Substitutions in a minibinder against an SCP2 domain-containing protein

The target is an SCP2 domain-containing protein from Chloroflexota.

Target sequence: MKFEYYSREWCEEAQKRLNGDPDHLVAARNLIGTFCFRLYDCPDGTDRIAYWKFDKGKCLNVSWEARPAPWKEIRELPFDKEATIGRTSAPFDMFLALNKGEIGILELLRDPKYKIEGSKVEAMKQMKGLNSWNRVCMGIPIEE

Starting binder sequence: PTEGQRRRVEAVRAARKRILQAKANRMAAIILAVDEDESLSPEERERDGKILERMVDALFAELQEIFRKAQEIIDGILQ

The two are predicted to dock like this:
Amino acid sequence: MKFEYYSREWCEEAQKRLNGDPDHLVAARNLIGTFCFRLYDCPDGTDRIAYWKFDKGKCLNVSWEARPAPWKEIRELPFDKEATIGRTSAPFDMFLALNKGEIGILELLRDPKYKIEGSKVEAMKQMKGLNSWNRVCMGIPIEE
Amino acid sequence: PTEGQRRRVEAVRAARKRILQAKANRMAAIILAVDEDESLSPEERERDGKILERMVDALFAELQEIFRKAQEIIDGILQ
């Protein structure tokens, strides 16, 4: 079965795979807290926002919403450091290229359209968990 | 680009990726070691936190320079 990248169903499949992957749970044992992702200008004409809640690598909850782009409310939403460890915001195409392994995260950090908010030190601390999360997601078959 | 040029560019990109990842992994290990040290006082944690922030900023500057130099090599190959 193939999923639309970053659809609600894709996020739910990702949660299932993360929670059932023993190597991920080991690699991501320091991944604790909530992360926010904003994907702009998705192919269906939407912007999307997702919140992923982790406890030691286990994804306890993933929320997902989409509305026609530009969804000004989420694009102008202030970063909430009390609710989330970090927030990553970028055009859909950048997230897709990263998921396909066509570009690395350090290359994206040079692009101002790929915005990371939150502590750089905290992000580095959790890098093995974040890389493991990405690996699991890259294994999900997606529609092109 | 010729097949030879494509292969050379891919080799430079692979080496760049390996170097950047190794440096990032090493910094992450240092951060985790400090975070897990239960013997640190609150004052020591604040001091070390500021040092780590400077080290991460310096790392990012170094990574940007490696990226720039690698791009110059790639541009030269494709010229």
């Amino acid at each position: 079965m193939k999923f639309e990248y970053y659809s609600r169903e894709w996020c739910e499949e990702a949660q299932k795979r993360l929670n059932g992957d023993p190597d991920h749970l080991v690699a991501a044992r320091n991944l604790i807290g909530t992360f926010c992702f904003r994907l702009y200008d998705c192919p269906d004409g939407t912007d999307r926002i997702a919140y992923w809640k982790f406890d030691k690598g286990k994804c306890l909850n993933v929320s997902w919403e989409a509305r026609p782009a530009p969804w000004k409310e989420i694009r102008e939403l202030p970063f909430d450091k009390e609710a989330t460890i970090g927030r990553t915001s970028a055009p859909f195409d950048m997230f897709l290229a990263l998921n396909k392994g066509e570009i690395g995260i350090l290359e994206l950090l040079r692009d101002p359209k790929y915005k990371i908010e939150g502590s750089k030190v905290e992000a580095m601390k959790q890098m093995k968990g974040l890389n493991s999360w990405n690996r699991v997601c890259m294994g999900i078959p997606i529609e092109e | 680009p010729t097949e030879g040029q494509r292969r050379r560019v891919e080799a430079v990109r692979a080496a760049r990726k390996r170097i950047l990842q190794a440096k990032a992994n090493r910094m992450a290990a240092i951060i985790l070691a400090v975070d897990e040290d239960e013997s640190l006082s609150p004052e020591e944690r604040e001091r070390d936190g500021k040092i780590l922030e400077r080290m991460v900023d310096a790392l990012f500057a170094e990574l940007q320079e490696i990226f720039r130099k690698a791009q110059e090599i790639i541009d030269g190959i494709l010229q």

Every structure and outcome here is a computer prediction, with nothing measured in the laboratory.

Mutant 1. The starting binder receives Asp35Ile + Glu53Ala. Asp35, on its first helix, forms a salt bridge with target Lys125, while Glu53, on its second, grazes target Val121. Binding is predicted to worsen sharply, and no reliable pose emerges. Isoleucine cannot pair with lysine's positive charge, a plausible cause, although the loss of Glu53 may also matter.

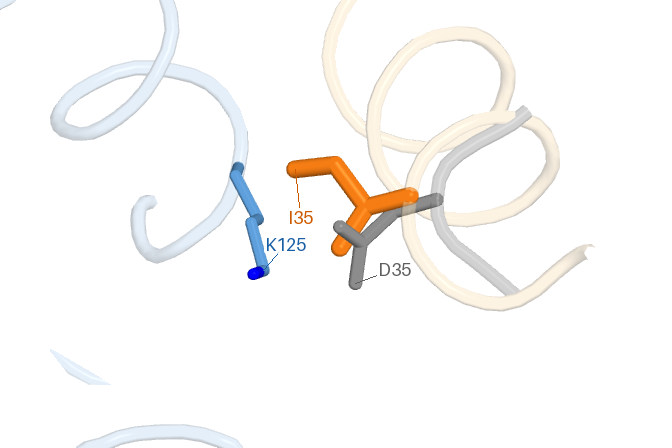
Asp35Ile near target Lys125, laid onto the earlier design's pose, with the old side chain gray, the new one orange and target residues blue. Dashes in these pictures mark polar contacts in a single prediction; the text counts only contacts that most of the models share.

Mutant 2. Arg16Met + Leu20Ile + Asp35Val + Leu59Ala is also made on the starting binder. Arg16 pairs with target Glu107 and Asp35 with target Lys125; Leu20 and Leu59 brush target Leu106 and Met124, respectively. With these substitutions, the complex is expected to be far less stable. Again the binder cannot be placed with confidence. Both mutants so far make position 35 hydrophobic, which suggests, without isolating it, that its charge matters.

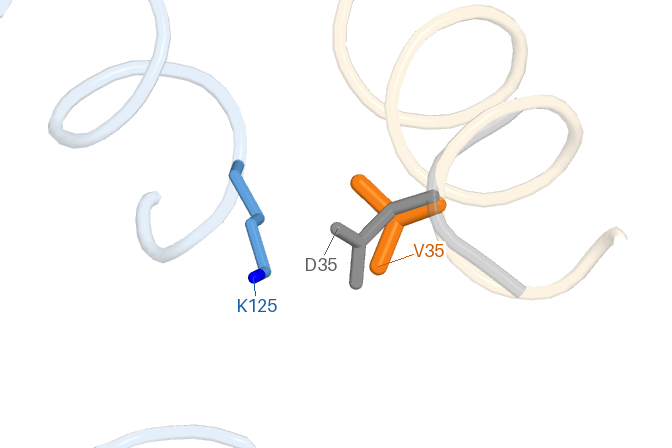
Asp35Val near target Lys125, laid onto the earlier design's pose.

Mutant 3. Arg16Met + Phe67Met replaces the salt-bridge partner of target Glu107 and a second-helix ring lying against target Glu107 and Arg110. The binder is now predicted to bind more readily, and this becomes the best design so far. Met16 rests against Glu107, and Met67 keeps the ring's partners. Binder Lys17 also reaches Glu107, and binder Phe60 gains target Met124. Flexible methionines may settle more easily against these long charged side chains, though their separate contributions are unknown.

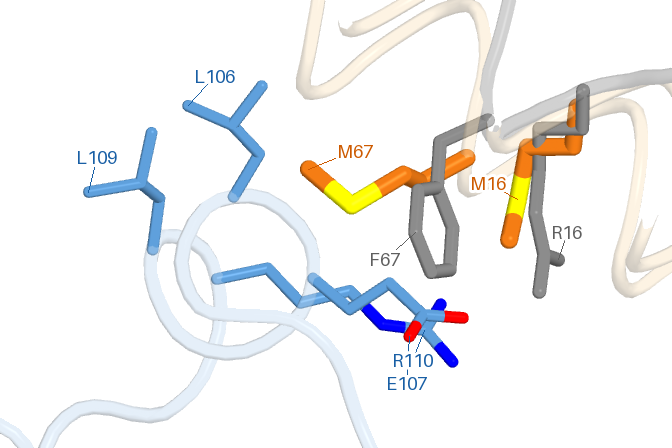
Phe67Met and Arg16Met with target Leu106, Glu107, Leu109 and Arg110.

Mutant 4. Leu20Phe + Gln21Ile + Ala28Leu + Ile31Val alters the first helix. Leu20 lies against target Leu106, and Ile31 against target Val121, Met124 and Lys125. Gln21 skims target Leu106, Met127 and Asn131, and Ala28 skims Met124. Modelling suggests a far less potent binder than the best design so far. The pose shifts: Phe20 adds target Leu109 and Leu28 presses on Met124, but Ile21 has no stable partner, Val31 keeps only Lys125, and binder Met16 and Lys17 leave target Glu107. Redistributing bulk along the helix probably unseats it.

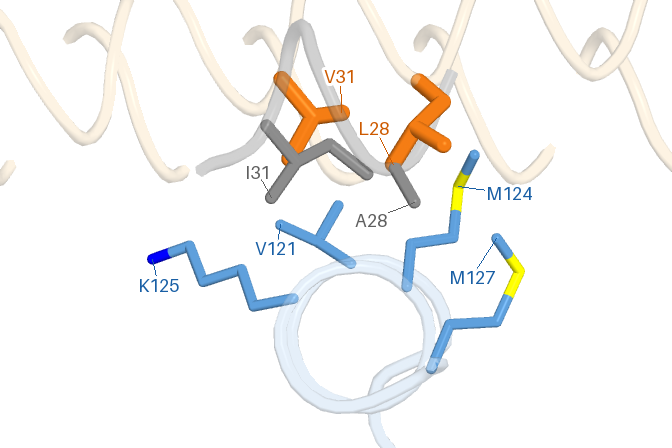
Ile31Val and Ala28Leu with target Val121, Met124, Lys125 and Met127.

Mutant 5. In Gln21Arg + Asn25Thr + Ala28Val + Leu63Met, Asn25 has no lasting contact to lose. Gln21 and Ala28 make the light contacts just described, and Leu63, on the second helix, brushes target Leu106 and Leu109. The prediction flags a loss of affinity. Val28 meets target Met124 and Met127, but Arg21 and Thr25 find no partner and Met63 only grazes Leu106. Binder Met16 and Lys17 lose target Glu107, and binder Phe60 loses Leu109, which may outweigh the local gain.

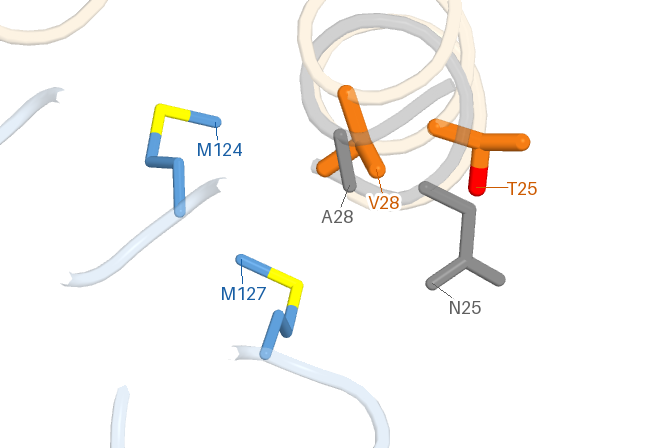
Ala28Val and Asn25Thr with target Met124 and Met127.

Mutant 6. Lys17Ser + Leu20Phe + Leu52Asp + Gln71Tyr changes residues that touch target Glu107, Leu106, Val121 and, faintly, Arg110, respectively. Predicted binding worsens greatly. Tyr71 now leans on Arg110, and Phe20 and Asp52 keep their predecessors' partners, but Ser17, Met16 and Met67 of the binder all lose Glu107. Placing a charge against hydrophobic Val121 may be costly, and Phe20, common to this mutant and mutant 4, may be too bulky.

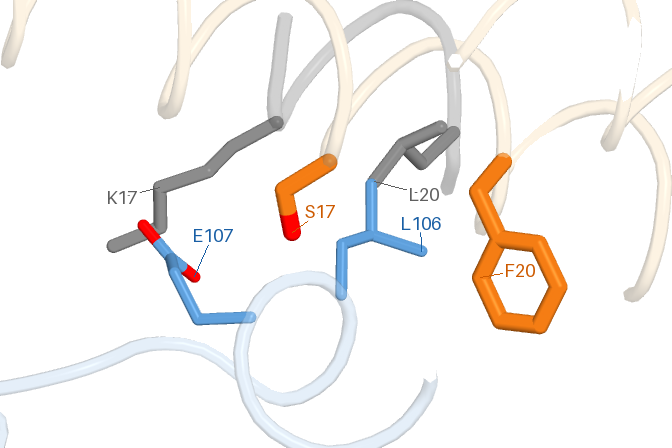
Leu20Phe and Lys17Ser with target Leu106 and Glu107.

Mutant 7. Next comes Arg13Glu + Lys17Arg + Leu32Asp + Phe60Leu. Arg13 forms a salt bridge with target Glu107, which Lys17 also touches. Leu32 lies against target Lys125, and Phe60 spans target Leu109, Lys120 and Met124. Given these substitutions, the modelled complex is much less stable. Glu13 has no stable partner, Arg17 merely brushes target Leu106, Asp32 hardly reaches Lys125, and Leu60 keeps only Lys120. Both the charge reversal near Glu107 and the lost ring are plausible causes.

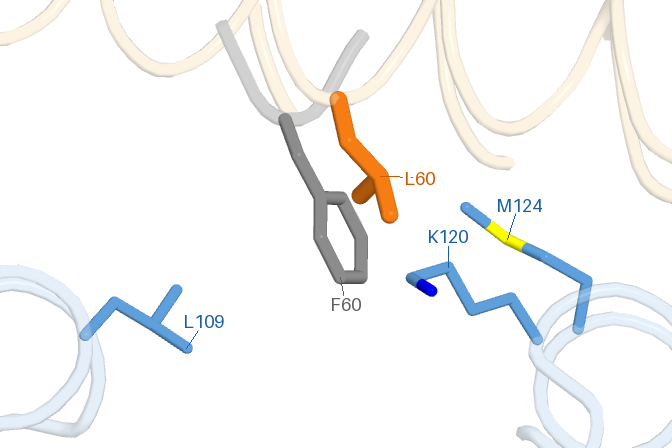
Phe60Leu with target Leu109, Lys120 and Met124.

Mutant 8. Leu20Asn + Leu32Glu + Gln64Asp + Met67Asp makes several sites more polar. Leu20 touches target Leu106 and Leu32 target Lys125; Gln64 hydrogen-bonds to the backbone of target Leu109, and Met67 rests on target Glu107 and Arg110. The binder is expected to bind more readily and takes over as the best design so far. Asp64 and Asp67, about a helical turn apart, both form salt bridges with Arg110, while Glu32 hydrogen-bonds to target Asn30 and Asn20 makes only light contact. Binder Ala24 and Leu63 settle onto Leu106, and Phe60 onto Arg110. Matching the arginine's charge is an attractive explanation, though no substitution is tested alone.

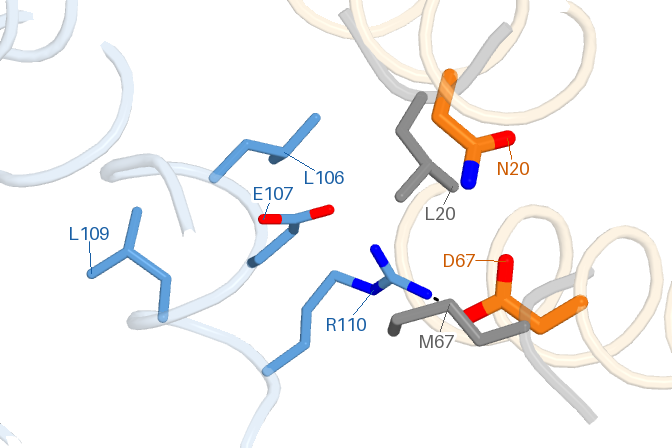
Met67Asp and Leu20Asn with target Leu106, Glu107, Leu109 and Arg110.

Mutant 9. Leu52Phe + Leu63Ser exchanges second-helix leucines, the former against target Val121 and the latter against target Leu106 and Arg110. The pair is predicted to make the binder less potent. Phe52 still meets Val121, and residue 63 stays on Arg110, adding a hydrogen bond involving backbone, but loses Leu106. Serine is probably too small and polar to cover that leucine.

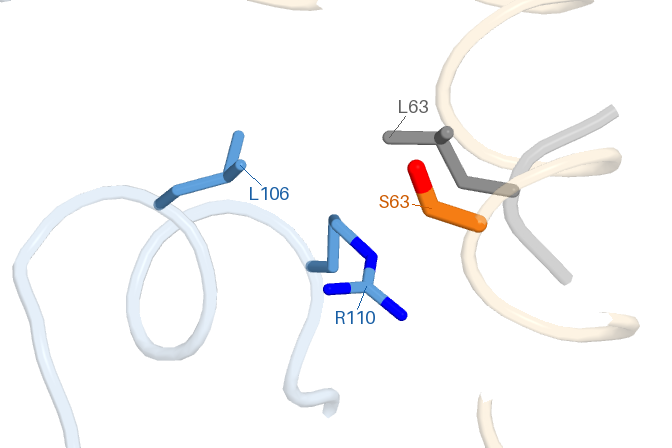
Leu63Ser with target Leu106 and Arg110.

Mutant 10. Glu53Ile + Asp57Glu + Leu63Asp also concerns the second helix. Glu53 lies against target Val121, Asp57 pairs with target Lys120, and Leu63 covers target Leu106 and Arg110. The calculation points to a large affinity loss, and yields no trustworthy pose. Glu57 preserves the charge but lengthens its reach, Ile53 cannot hydrogen-bond through its side chain, and Asp63 would put a charge beside Leu106. Any of these could contribute.

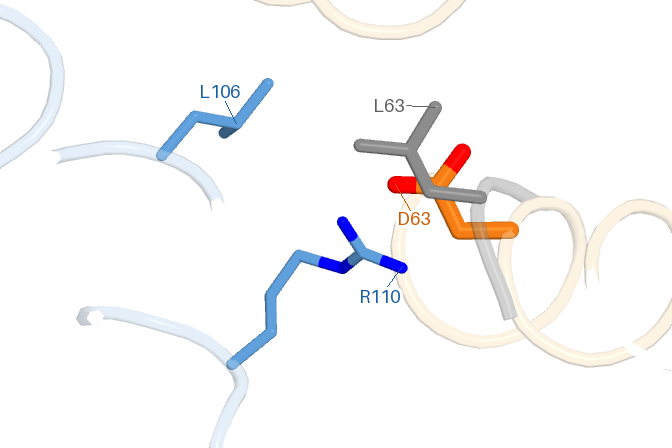
Leu63Asp near target Leu106 and Arg110, laid onto the earlier design's pose.

Mutant 11. Met27Glu + Ile31Val + Val56Leu involves both helices. Met27 touches target Met124, Ile31 touches target Val121 and Lys125, and Val56 sits among target Lys120, Val121 and Met124. Binding worsens in the prediction. Leu56 keeps the same neighbours, but Glu27 leaves Met124, and both Val31 and binder Glu53 lose Val121. As in mutant 4, valine seems too short at position 31, and the hydrophobic patch is probably left less well covered.

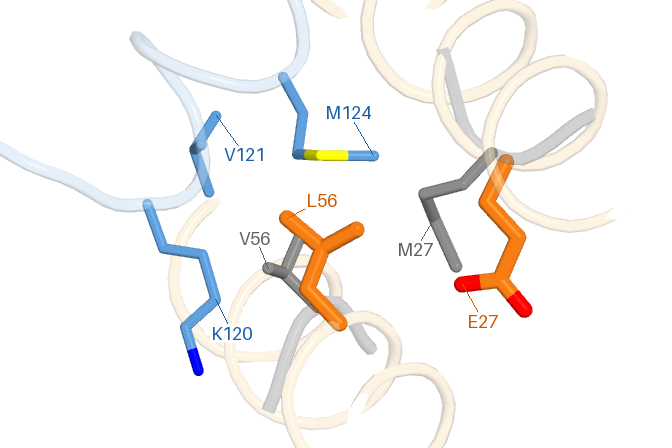
Val56Leu and Met27Glu with target Lys120, Val121 and Met124.

Mutant 12. Phe60Ile + Leu63Asp + Asp67Trp replaces neighbours of target Arg110. Asp67 forms a salt bridge with it, Phe60 also reaches target Lys120 and Met124, and Leu63 also reaches target Leu106. The resulting complex is computed to be far less stable. Asp63 pairs with Arg110 but leaves Leu106, Trp67 lies on target Glu107 and Arg110, and Ile60 loses Met124. Salt bridges from binder Lys17 to Glu107 and binder Asp57 to Lys120 disappear. A new charge pair apparently cannot offset these losses.

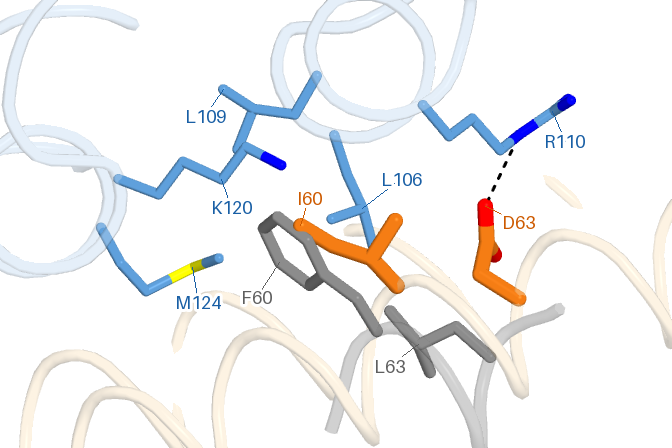
Phe60Ile and Leu63Asp with target Leu106, Leu109, Arg110, Lys120 and Met124.

Mutant 13. In Ile31Pro + Glu53Lys + Phe60Met + Asp64Thr, the outgoing Ile31 and Glu53 both touch target Val121, Phe60 spans target Arg110, Lys120 and Met124, and Asp64 pairs with Arg110. The binder is predicted to bind far less readily, with no dependable pose. Proline tends to break helices, and Lys53 would bring positive charge near target Lys120, but with the ring and an acid also gone, the cause cannot be singled out.

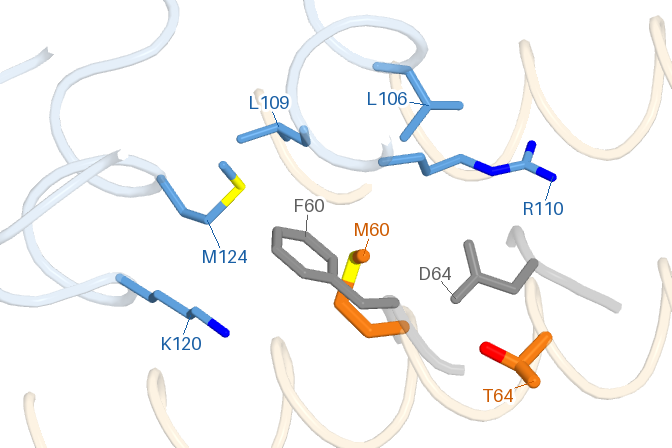
Phe60Met and Asp64Thr with target Leu106, Leu109, Arg110, Lys120 and Met124.

Mutant 14. Ala24Ile + Phe60Trp enlarges Ala24, which sits against target Leu106 and Met127, and Phe60, which touches target Arg110, Lys120 and Met124. Together they are expected to leave the binder much less potent. Ile24 keeps only Leu106, and Trp60 touches target Leu109 and Lys120 but loses Arg110 and Met124. Despite a new salt bridge from binder Glu32 to target Lys128, binder Asp57 loses its bridge to Lys120 and Leu63 leaves Leu106. The extra bulk probably disturbs a close fit.

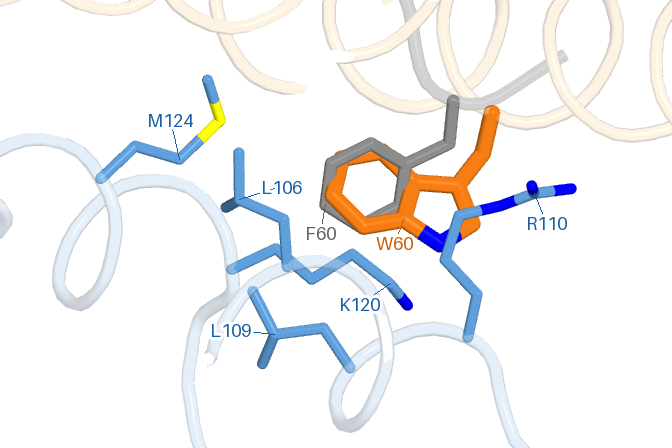
Phe60Trp with target Leu106, Leu109, Arg110, Lys120 and Met124.

Mutant 15. Ala24Lys + Asp67Lys puts positive charges where alanine meets target Leu106 and Met127 and where aspartate pairs with target Arg110. A large loss of affinity is predicted, and no convincing pose is found. Lys24 would crowd a hydrophobic spot and Lys67 would face a like charge, so either may be responsible.

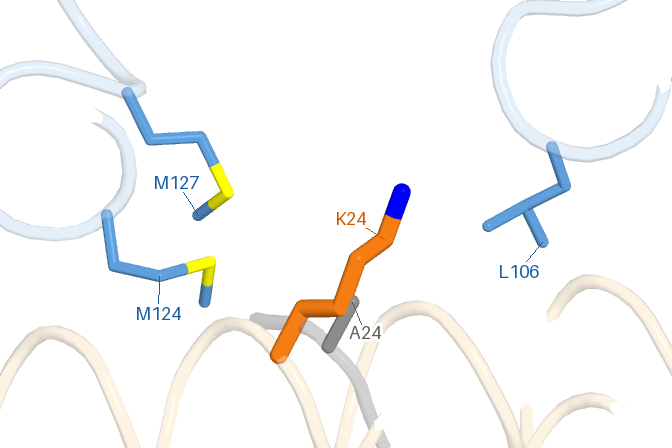
Ala24Lys with target Leu106, Met124 and Met127.

Mutant 16. Ala28Leu + Glu36Arg + Asp64Asn changes an alanine that grazes target Met124, a glutamate without a stable partner, and an aspartate paired with target Arg110. Predicted binding improves, and the substitutions are kept. Leu28 lies against target Lys125, Asn64 rests on Arg110 and hydrogen-bonds to it, and Arg36 has no lasting contact. Binder Ile31 regains Met124 and Glu53 hydrogen-bonds to target Ser119, although binder Lys17 loses its salt bridge to target Glu107. Position 64 thus seems not to need a charge when Asp67 is present. Leu28 also appears in mutant 4, so its value probably depends on its neighbours.

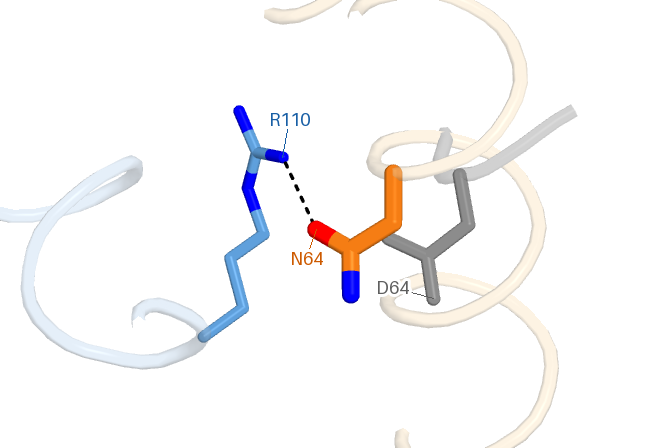
Asp64Asn with target Arg110.

Mutant 16 is the best design overall, with a confidently modelled interface and predicted binding far better than at the start. It carries Arg16Met + Leu20Asn + Ala28Leu + Leu32Glu + Glu36Arg + Gln64Asn + Phe67Asp, accumulated through mutants 3, 8 and 16.

Final binder sequence: PTEGQRRRVEAVRAAMKRINQAKANRMLAIIEAVDRDESLSPEERERDGKILERMVDALFAELNEIDRKAQEIIDGILQ

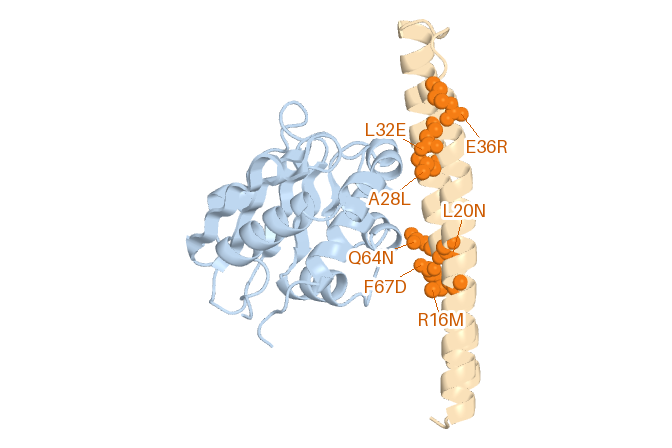
The final complex, with the target pale blue, the binder pale orange and side chains that differ from the start as orange spheres.

What does this target want? Because substitutions always come in groups, preferences at single positions remain inferences. The predictions favor hydrophobic cover over target Leu106, Leu109, Val121 and Met124. On the binder's first helix, that means a small Ala24, a long nonpolar Met27 and a full-sized Ile31, with Leu28 alongside against target Lys125. On the second, it means Val56, Leu63 and Phe60, whose ring spans target Leu109, Arg110, Lys120 and Met124. Every mutant replacing that ring fares much worse.

Around this core, the predictions favor acids facing the target's positive charges: binder Asp35 for Lys125, Asp57 for Lys120 and Asp67 for Arg110. Binder position 64 suits asparagine or aspartate beside Arg110, and binder Glu53 hydrogen-bonds to target Ser119 and the backbone of target Lys120 and Val121. They disfavor binder changes that add bulk at 20 or 24, shorten or break the helix at 31, put a charge at 27, make 35 hydrophobic, make 63 polar, or place lysine at 53 or 67.